Client: The target is a plasmid stabilization protein from an unclassified Asticcacaulis, possibly a single domain of it: MRVSLSAQAETSLEQIGDYIAQDSPRQAMIFIRKLRKAALALGNHPKAYPLIPRYEKYGHRRKPYGSYVIIYTVDGDHVVIDAILHSAQDYEILLFPNA

My starting nanobody is: QVQLQESGGGLVQAGGSLRLSCAASGTIDNIYTTGWYRQAPGKEREFVAAITIFGRTNYADSVKGRFTISRDNAKNTVYLQMNSLKPEDTAVYYCAVSKLNAASPGTTRYWGQGTQVTVSS

The two are predicted to dock like this:
Amino acid sequence: MRVSLSAQAETSLEQIGDYIAQDSPRQAMIFIRKLRKAALALGNHPKAYPLIPRYEKYGHRRKPYGSYVIIYTVDGDHVVIDAILHSAQDYEILLFPNA
Amino acid sequence: QVQLQESGGGLVQAGGSLRLSCAASGTIDNIYTTGWYRQAPGKEREFVAAITIFGRTNYADSVKGRFTISRDNAKNTVYLQMNSLKPEDTAVYYCAVSKLNAASPGTTRYWGQGTQVTVSS
Repeated sequence: MRVSLSAQAETSLEQIGDYIAQDSPRQAMIFIRKLRKAALALGNHPKAYPLIPRYEKYGHRRKPYGSYVIIYTVDGDHVVIDAILHSAQDYEILLFPNA
Repeated sequence: QVQLQESGGGLVQAGGSLRLSCAASGTIDNIYTTGWYRQAPGKEREFVAAITIFGRTNYADSVKGRFTISRDNAKNTVYLQMNSLKPEDTAVYYCAVSKLNAASPGTTRYWGQGTQVTVSS
């Protein structure tokens, strides 16, 4: 199944990379390549990770990756990477208004 | 870092319509949610409607079916179309956005200055 990163997901990768690069540009590059690869690999098993509890009707799924979570949707015949967020973010309030 | 400019408020008779606009400028990357809130005299600010970056919407029960929130990404503007207005809709309407940095926890909310909506009987 095809996988695409939303503009927001690309911005998230840049922000995470910039944060790590303050200590180690090399580790930032390695981590971002692995994180992008993990996100793109969701096309192989698009429904492997659960829908976000209490918000299942909106179709967002979450895959943990280190200190981050990959938020994605299966949209017809492809996977959209909606966002990549720090695991401590209250992402539900940002993704589901009035939640 | 983000500036929000509301417009479109005014005086309208009951049953009428208004369209509010919220134009965002400055550092607008990473805005995940835009919402409208309102505050009537002597009452607490209340949620009216919100739209996410994915186009999903939610409405307060009191406005469902009458109000519609939408987004024009080319103009970085969110609209609130208010139809079938009632005197109870009289309030100052505020636009707000929620931003985050993906590398760390925490969000920042930015508010507009508000626009007055007055619905006369």

How does it sit?

Consultant: All structures here are modelled, so every binding effect is a prediction, not a measurement. Numbering runs sequentially along each chain. CDR1 meets the target helix carrying Q8 and Q15, CDR2 covers target Y58, H60, L95 and P97, and CDR3 stretches from that helix past target H86 to L94. This design is the parent, and each mutant is compared with the parent until a better one replaces it.

Client: CDR3's A103 rests against target Y19. If the binder carried A103L, would predicted binding get stronger?

Consultant: No, it is predicted to weaken greatly, with no reliable pose. There may be too little room beside Y19 for leucine.

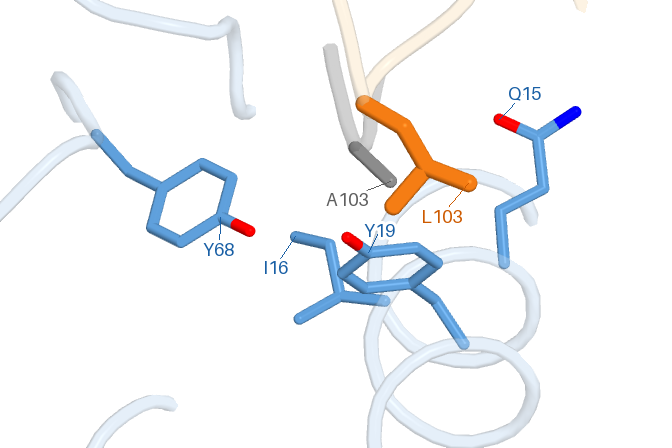
A103L near target Q15, I16 and Y19, with the old side chain gray, the new one orange and target residues blue. Here and below, any dashes link polar atoms that lie close in one sampled model; the discussion ignores those that don't recur across predictions.

Client: Binder T33 hydrogen-bonds to target L94's backbone, A50 touches target P97, and G106's backbone bonds to target Q89. Do T33L, A50M and G106H strengthen the modelled hold?

Consultant: No, predicted binding gets much weaker, and the placement is uncertain. Three larger side chains could crowd the interface, but none can be singled out.

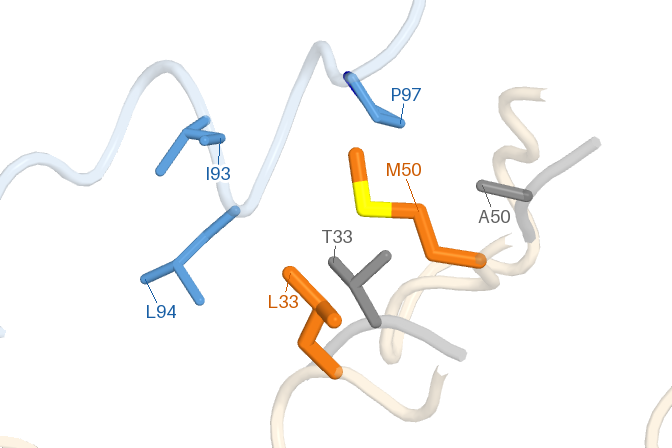
T33L and A50M near target I93, L94 and P97.

Client: CDR3's P105 lies against target H86 and A88. Is P105M bad news for binding?

Consultant: Yes, very bad news in the prediction, with no dependable pose. Proline's rigid ring may hold the loop in shape, which flexible methionine cannot do.

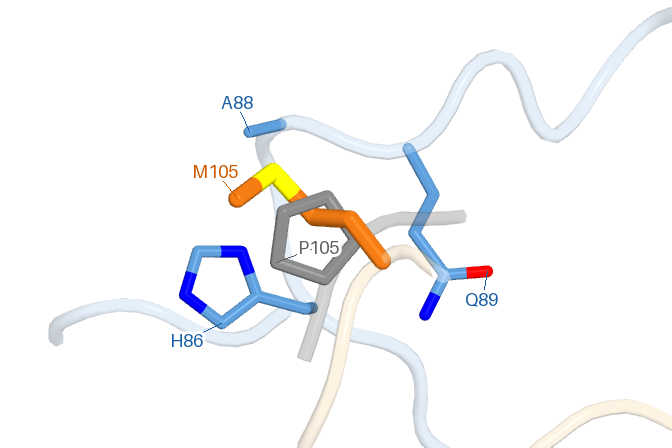
P105M near target H86, A88 and Q89.

Client: Binder Y32 touches target Q8 and L85, R56 hydrogen-bonds to target H60 and Y58's backbone, and N101 meets target Q15. Are Y32L, R56K and N101R expected to enhance or reduce affinity?

Consultant: They are expected to reduce it sharply, leaving the pose unresolved. Lysine keeps arginine's charge without its spread of hydrogen-bond donors, though either other edit could be responsible.

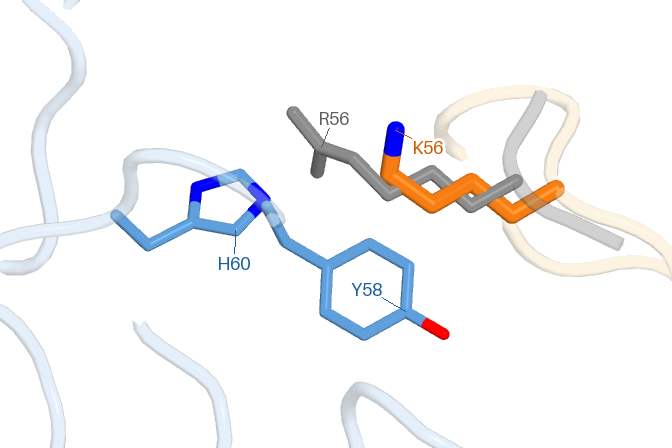
R56K near target Y58 and H60.

Client: CDR1's T33 has that bond to target L94's backbone. Does T33D make the modelled association less stable?

Consultant: No, predicted stability is about the same, so the parent stays. D33 only grazes target I93 and P97, while binder N58 loses packing on P97 and binder L100 on L94. Threonine's bond seems dispensable.

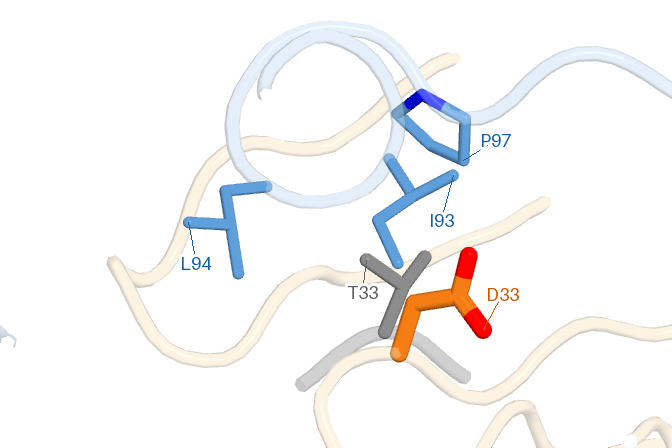
T33D near target I93, L94 and P97.

Client: CDR2's F54 nestles against target H60, D82 and L95. With F54E, would predicted binding get stronger?

Consultant: No, it is predicted to weaken greatly, and no trustworthy pose emerges. Glutamate probably sacrifices hydrophobic contact with L95 while bringing negative charge near D82.

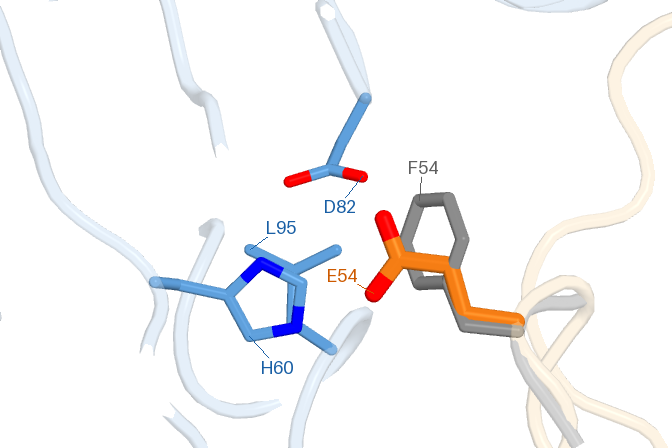
F54E, laid onto the earlier design's pose, near target H60, D82 and L95.

Client: Besides F54 in that patch, binder I53 touches target Q8, and N58 packs against and hydrogen-bonds to target P97. Do I53N, F54L and N58S strengthen the modelled hold?

Consultant: No, predicted binding gets weaker, with no clear placement. Serine may be too short to reach P97's backbone, but the three effects cannot be separated.

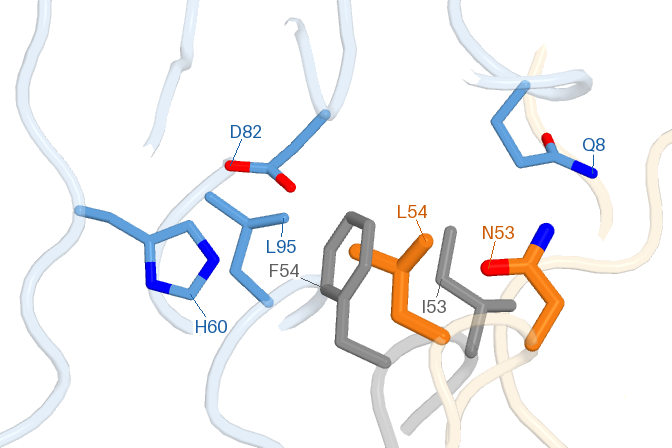
F54L and I53N near target Q8, H60, D82 and L95.

Client: CDR3's A102 tucks against target S12 and I16, and its backbone bonds to target Q15 and H86. Is A102V bad news?

Consultant: Yes, it is bad news for predicted binding, and the pose is doubtful. Branched valine may push the loop out of hydrogen-bonding range.

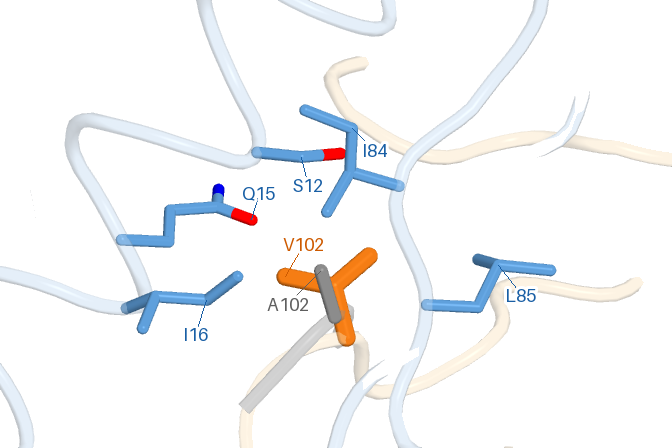
A102V near target S12, Q15 and I16.

Client: Binder L100 contacts target L85, Q89 and L94, F54 sits by target L95, and N101 by target Q15. Are F54K, L100R and N101Y expected to enhance or reduce affinity?

Consultant: They are expected to reduce it greatly, without a credible pose. Putting two charges against partly hydrophobic surfaces is a plausible cause, although no edit is isolated.

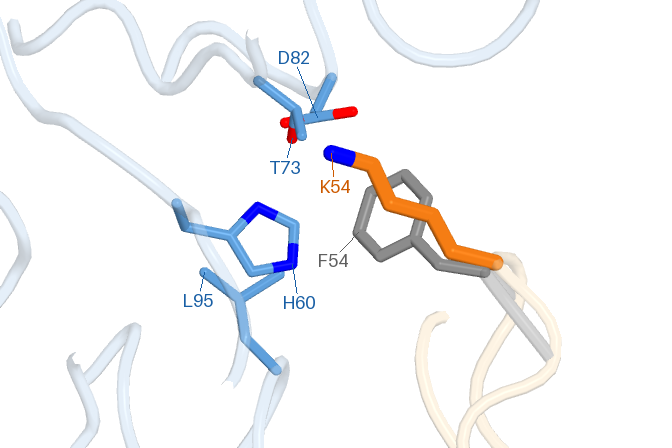
F54K, laid onto the earlier design's pose, near target H60, D82 and L95.

Client: Does L100F alone, replacing that CDR3 leucine against target L85, Q89 and L94, make the modelled association less stable?

Consultant: Yes, it is predicted to become less stable, with uncertain placement. Phenylalanine is hydrophobic too, so its size or flat shape is the likelier problem.

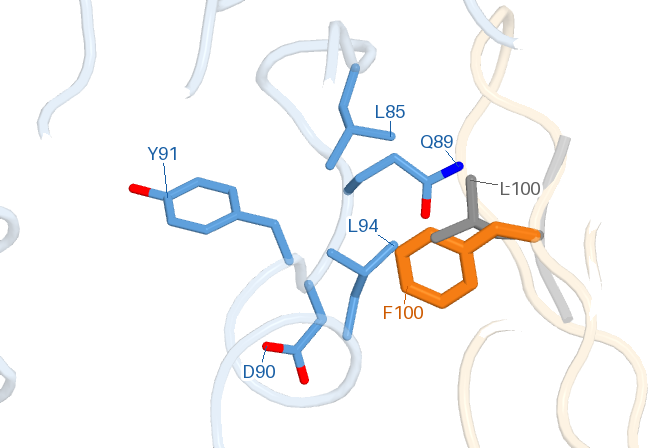
L100F near target L85, Q89 and L94.

Client: Binder F54 touches target H60, D82 and L95, P105 touches target H86 and A88, and G106 bonds to target Q89. With F54W, P105L and G106L, would predicted binding get stronger?

Consultant: No, it is predicted to weaken, and the pose is unsettled. Added bulk or a reshaped CDR3 could each explain that.

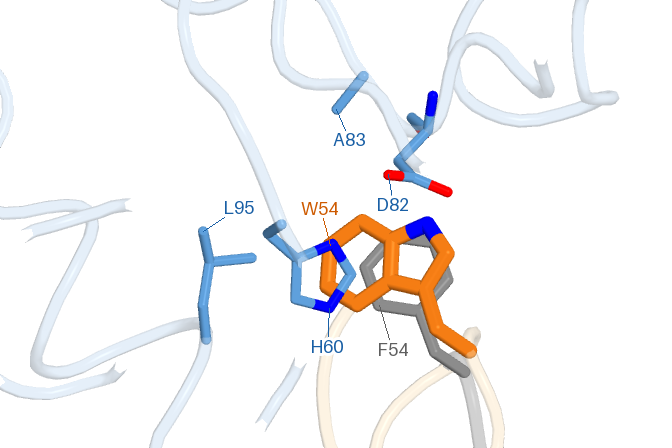
F54W near target H60, D82 and L95.

Client: Binder N30 hydrogen-bonds to target Q15, L100 meets target L94, and A102 fits against target S12 and I16. Do N30G, L100Y and A102G strengthen the modelled hold?

Consultant: No, predicted binding gets weaker, with no reliable pose. The glycines remove side-chain contacts and may loosen both loops, while tyrosine puts another ring at position 100. Any could contribute.

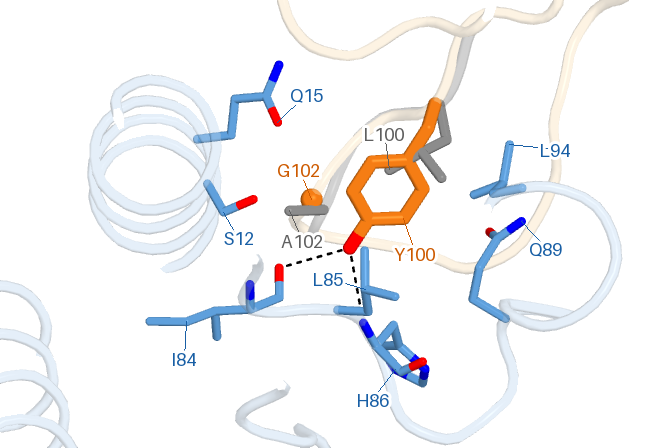
A102G and L100Y near target S12, Q15, H86 and L94.

Client: CDR1's Y32 leans on target Q8 and L85. Is Y32P bad news?

Consultant: Yes, the prediction is unfavorable and the placement unclear. Proline removes the aromatic surface and may distort the loop.

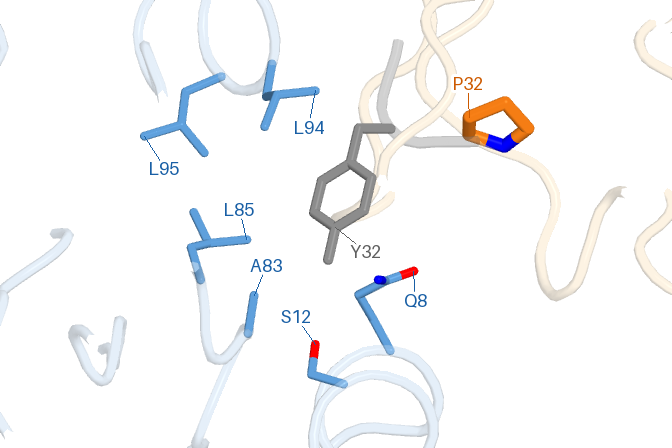
Y32P near target Q8, S12 and L85.

Client: Binder N30 bonds to target Q15, T33 bonds to target L94's backbone, and L100 touches target L85, Q89 and L94. Are N30S, T33M and L100I expected to enhance or reduce affinity?

Consultant: They are expected to enhance it, and this mutant becomes the parent. S30 keeps the Q15 bond, M33 brushes target I93, L94 and P97, and I100 retains Q89 and L94. Binder N58 gains contact with target N98, and binder P105 a backbone bond to Q89. The loops may seat better, but no single edit earns the credit.

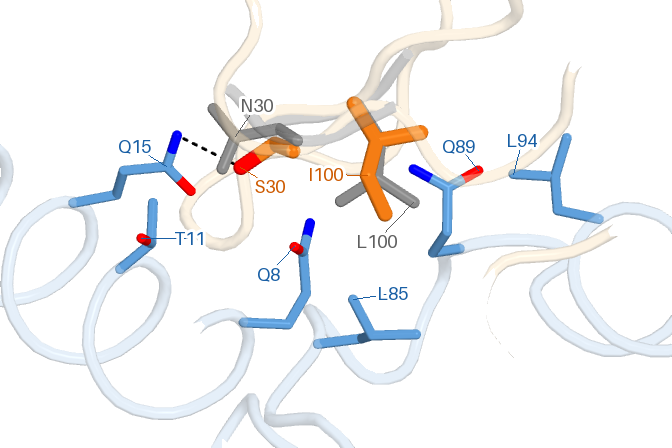
L100I and N30S near target Q15, L85, Q89 and L94.

Client: CDR3's I100 now rests on target Q89 and L94. Does I100N make the modelled association less stable?

Consultant: Yes, it is predicted to become less stable, although N100 hydrogen-bonds to Q89 and still touches L94. Binder I53 also trades target L95 for Q8. The new bond probably cannot repay the loss of a hydrophobic partner for L94.

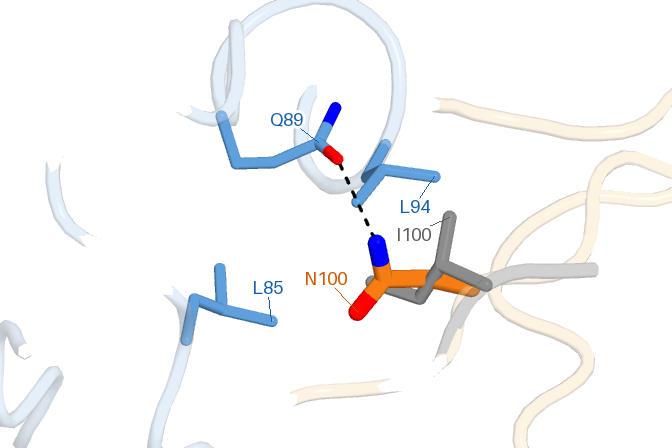
I100N near target L85, Q89 and L94.

Client: In this parent, Y32 touches target L85 and L95, I53 touches L95, and I100 touches Q89 and L94. With Y32H, I53P and I100L, would predicted binding get stronger?

Consultant: No, it is predicted to weaken. H32 has no lasting contact, P53 shifts to target L94, and L100 keeps isoleucine's partners. Binder R56 gains a bond to target H60, but S30 and P105 lose theirs. Reduced cover over target L85 and L95 may contribute.

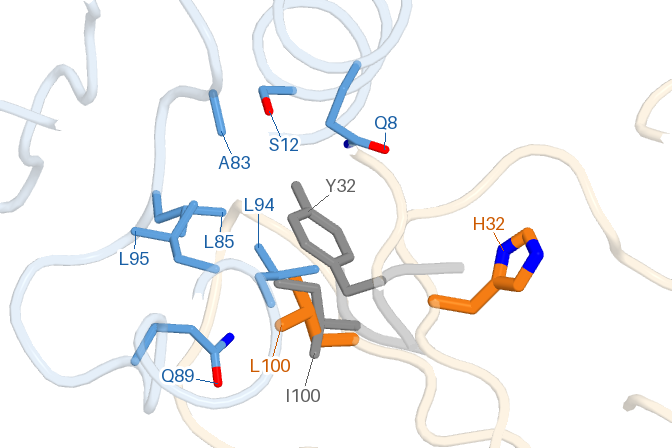
I100L and Y32H near target L85, Q89, L94 and L95.

Client: CDR2's F54 still contacts target H60, D82 and L95. Does F54L alone strengthen the modelled hold?

Consultant: Yes, it strengthens predicted binding and joins the parent. L54 keeps all three partners. Binder I31 gains target Q8 and T11, and binder I53 gains L85, while Y32 loses packing and S30 its bond. Leucine may fit this patch more comfortably. Its earlier poor showing came with I53N and N58S, in a different parent.

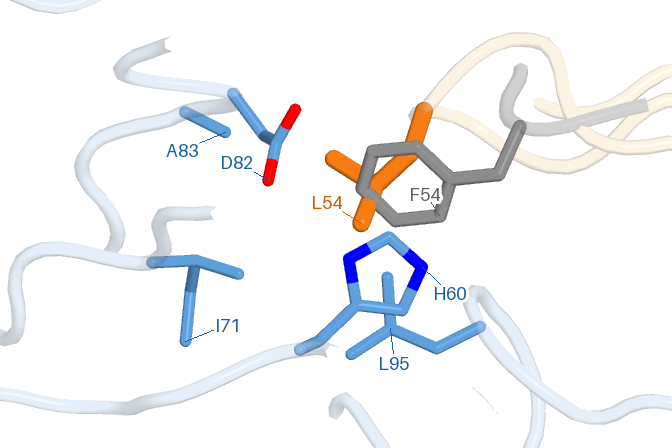
F54L near target H60, D82 and L95.

Client: CDR3's K99 has no lasting contact with the target. Is K99Y bad news?

Consultant: No, it is good news for predicted binding and is carried forward. Y99 makes no stable target contact either. Binder D29 gains target A7 and T11, and S30 regains Q15, while the new contacts of I31 and I53 disappear. Direct contacts don't explain the gain; an effect on loop shape is possible.

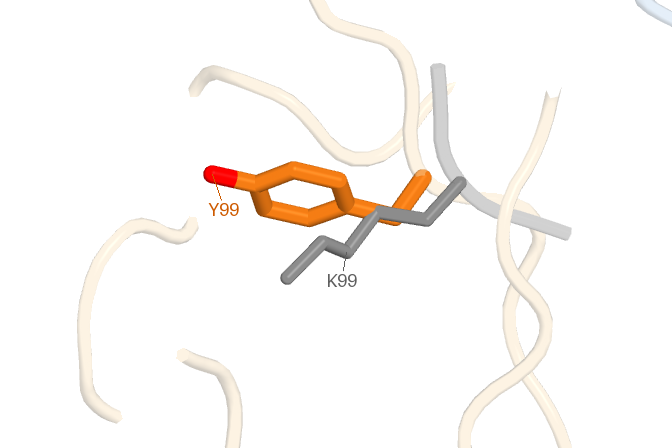
K99Y, with no target residue close enough to draw.

Client: Binder T52 touches target L94, L95 and P97 and bonds to L95's backbone, I53 meets target Q8 and L95, and G106 grazes target Q89. Are T52N, I53T and G106S expected to enhance or reduce affinity?

Consultant: They are expected to reduce it greatly. N52 keeps the backbone bond, T53 bonds to Q8, and S106's backbone bonds to Q89. Yet binder positions 52, 53 and 54 all lose packing on L95, which plausibly outweighs those bonds.

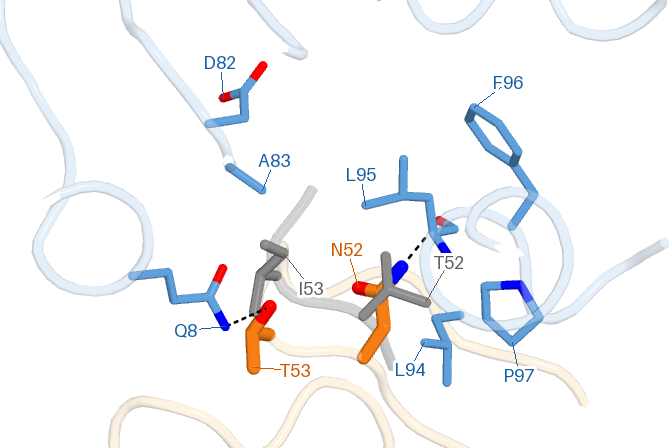
T52N and I53T near target Q8, L94, L95 and P97.

Client: Which design comes out best?

Consultant: The parent carrying N30S, T33M, F54L, K99Y and L100I: QVQLQESGGGLVQAGGSLRLSCAASGTIDSIYMTGWYRQAPGKEREFVAAITILGRTNYADSVKGRFTISRDNAKNTVYLQMNSLKPEDTAVYYCAVSYINAASPGTTRYWGQGTQVTVSS

It is predicted to bind far better than the start, with moderate confidence in its interface.

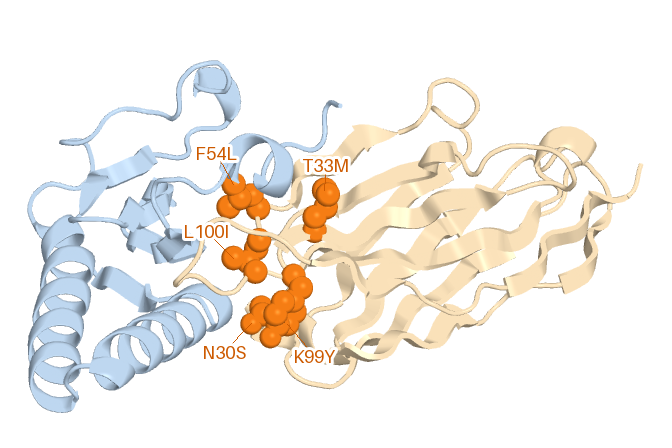
The final complex, with the target pale blue, the binder pale orange and side chains that differ from the start as orange spheres.

Client: What does this target want from a binder?

Consultant: The predictions favor hydrophobic cover for target L94, L95 and P97: medium aliphatic side chains at binder positions 54 and 100, supported by T52 and I53. In CDR3 they favor small alanines at 102 and 103 against the helix, proline at 105, and backbone bonds to target Q15, H86 and Q89. Tyrosine at 99 helps without touching the target.

The best design also keeps Y32 against target Q8 and L85, a small polar residue at 30 for Q15, and R56 and N58 by target Y58 and P97, though their individual worth is less certain. Position 33 seems more tolerant.

The predictions argue against extra bulk at 102 and 103, an aromatic ring at 100, proline at 32, negative charge at 54, and trading hydrophobic packing for hydrogen bonds.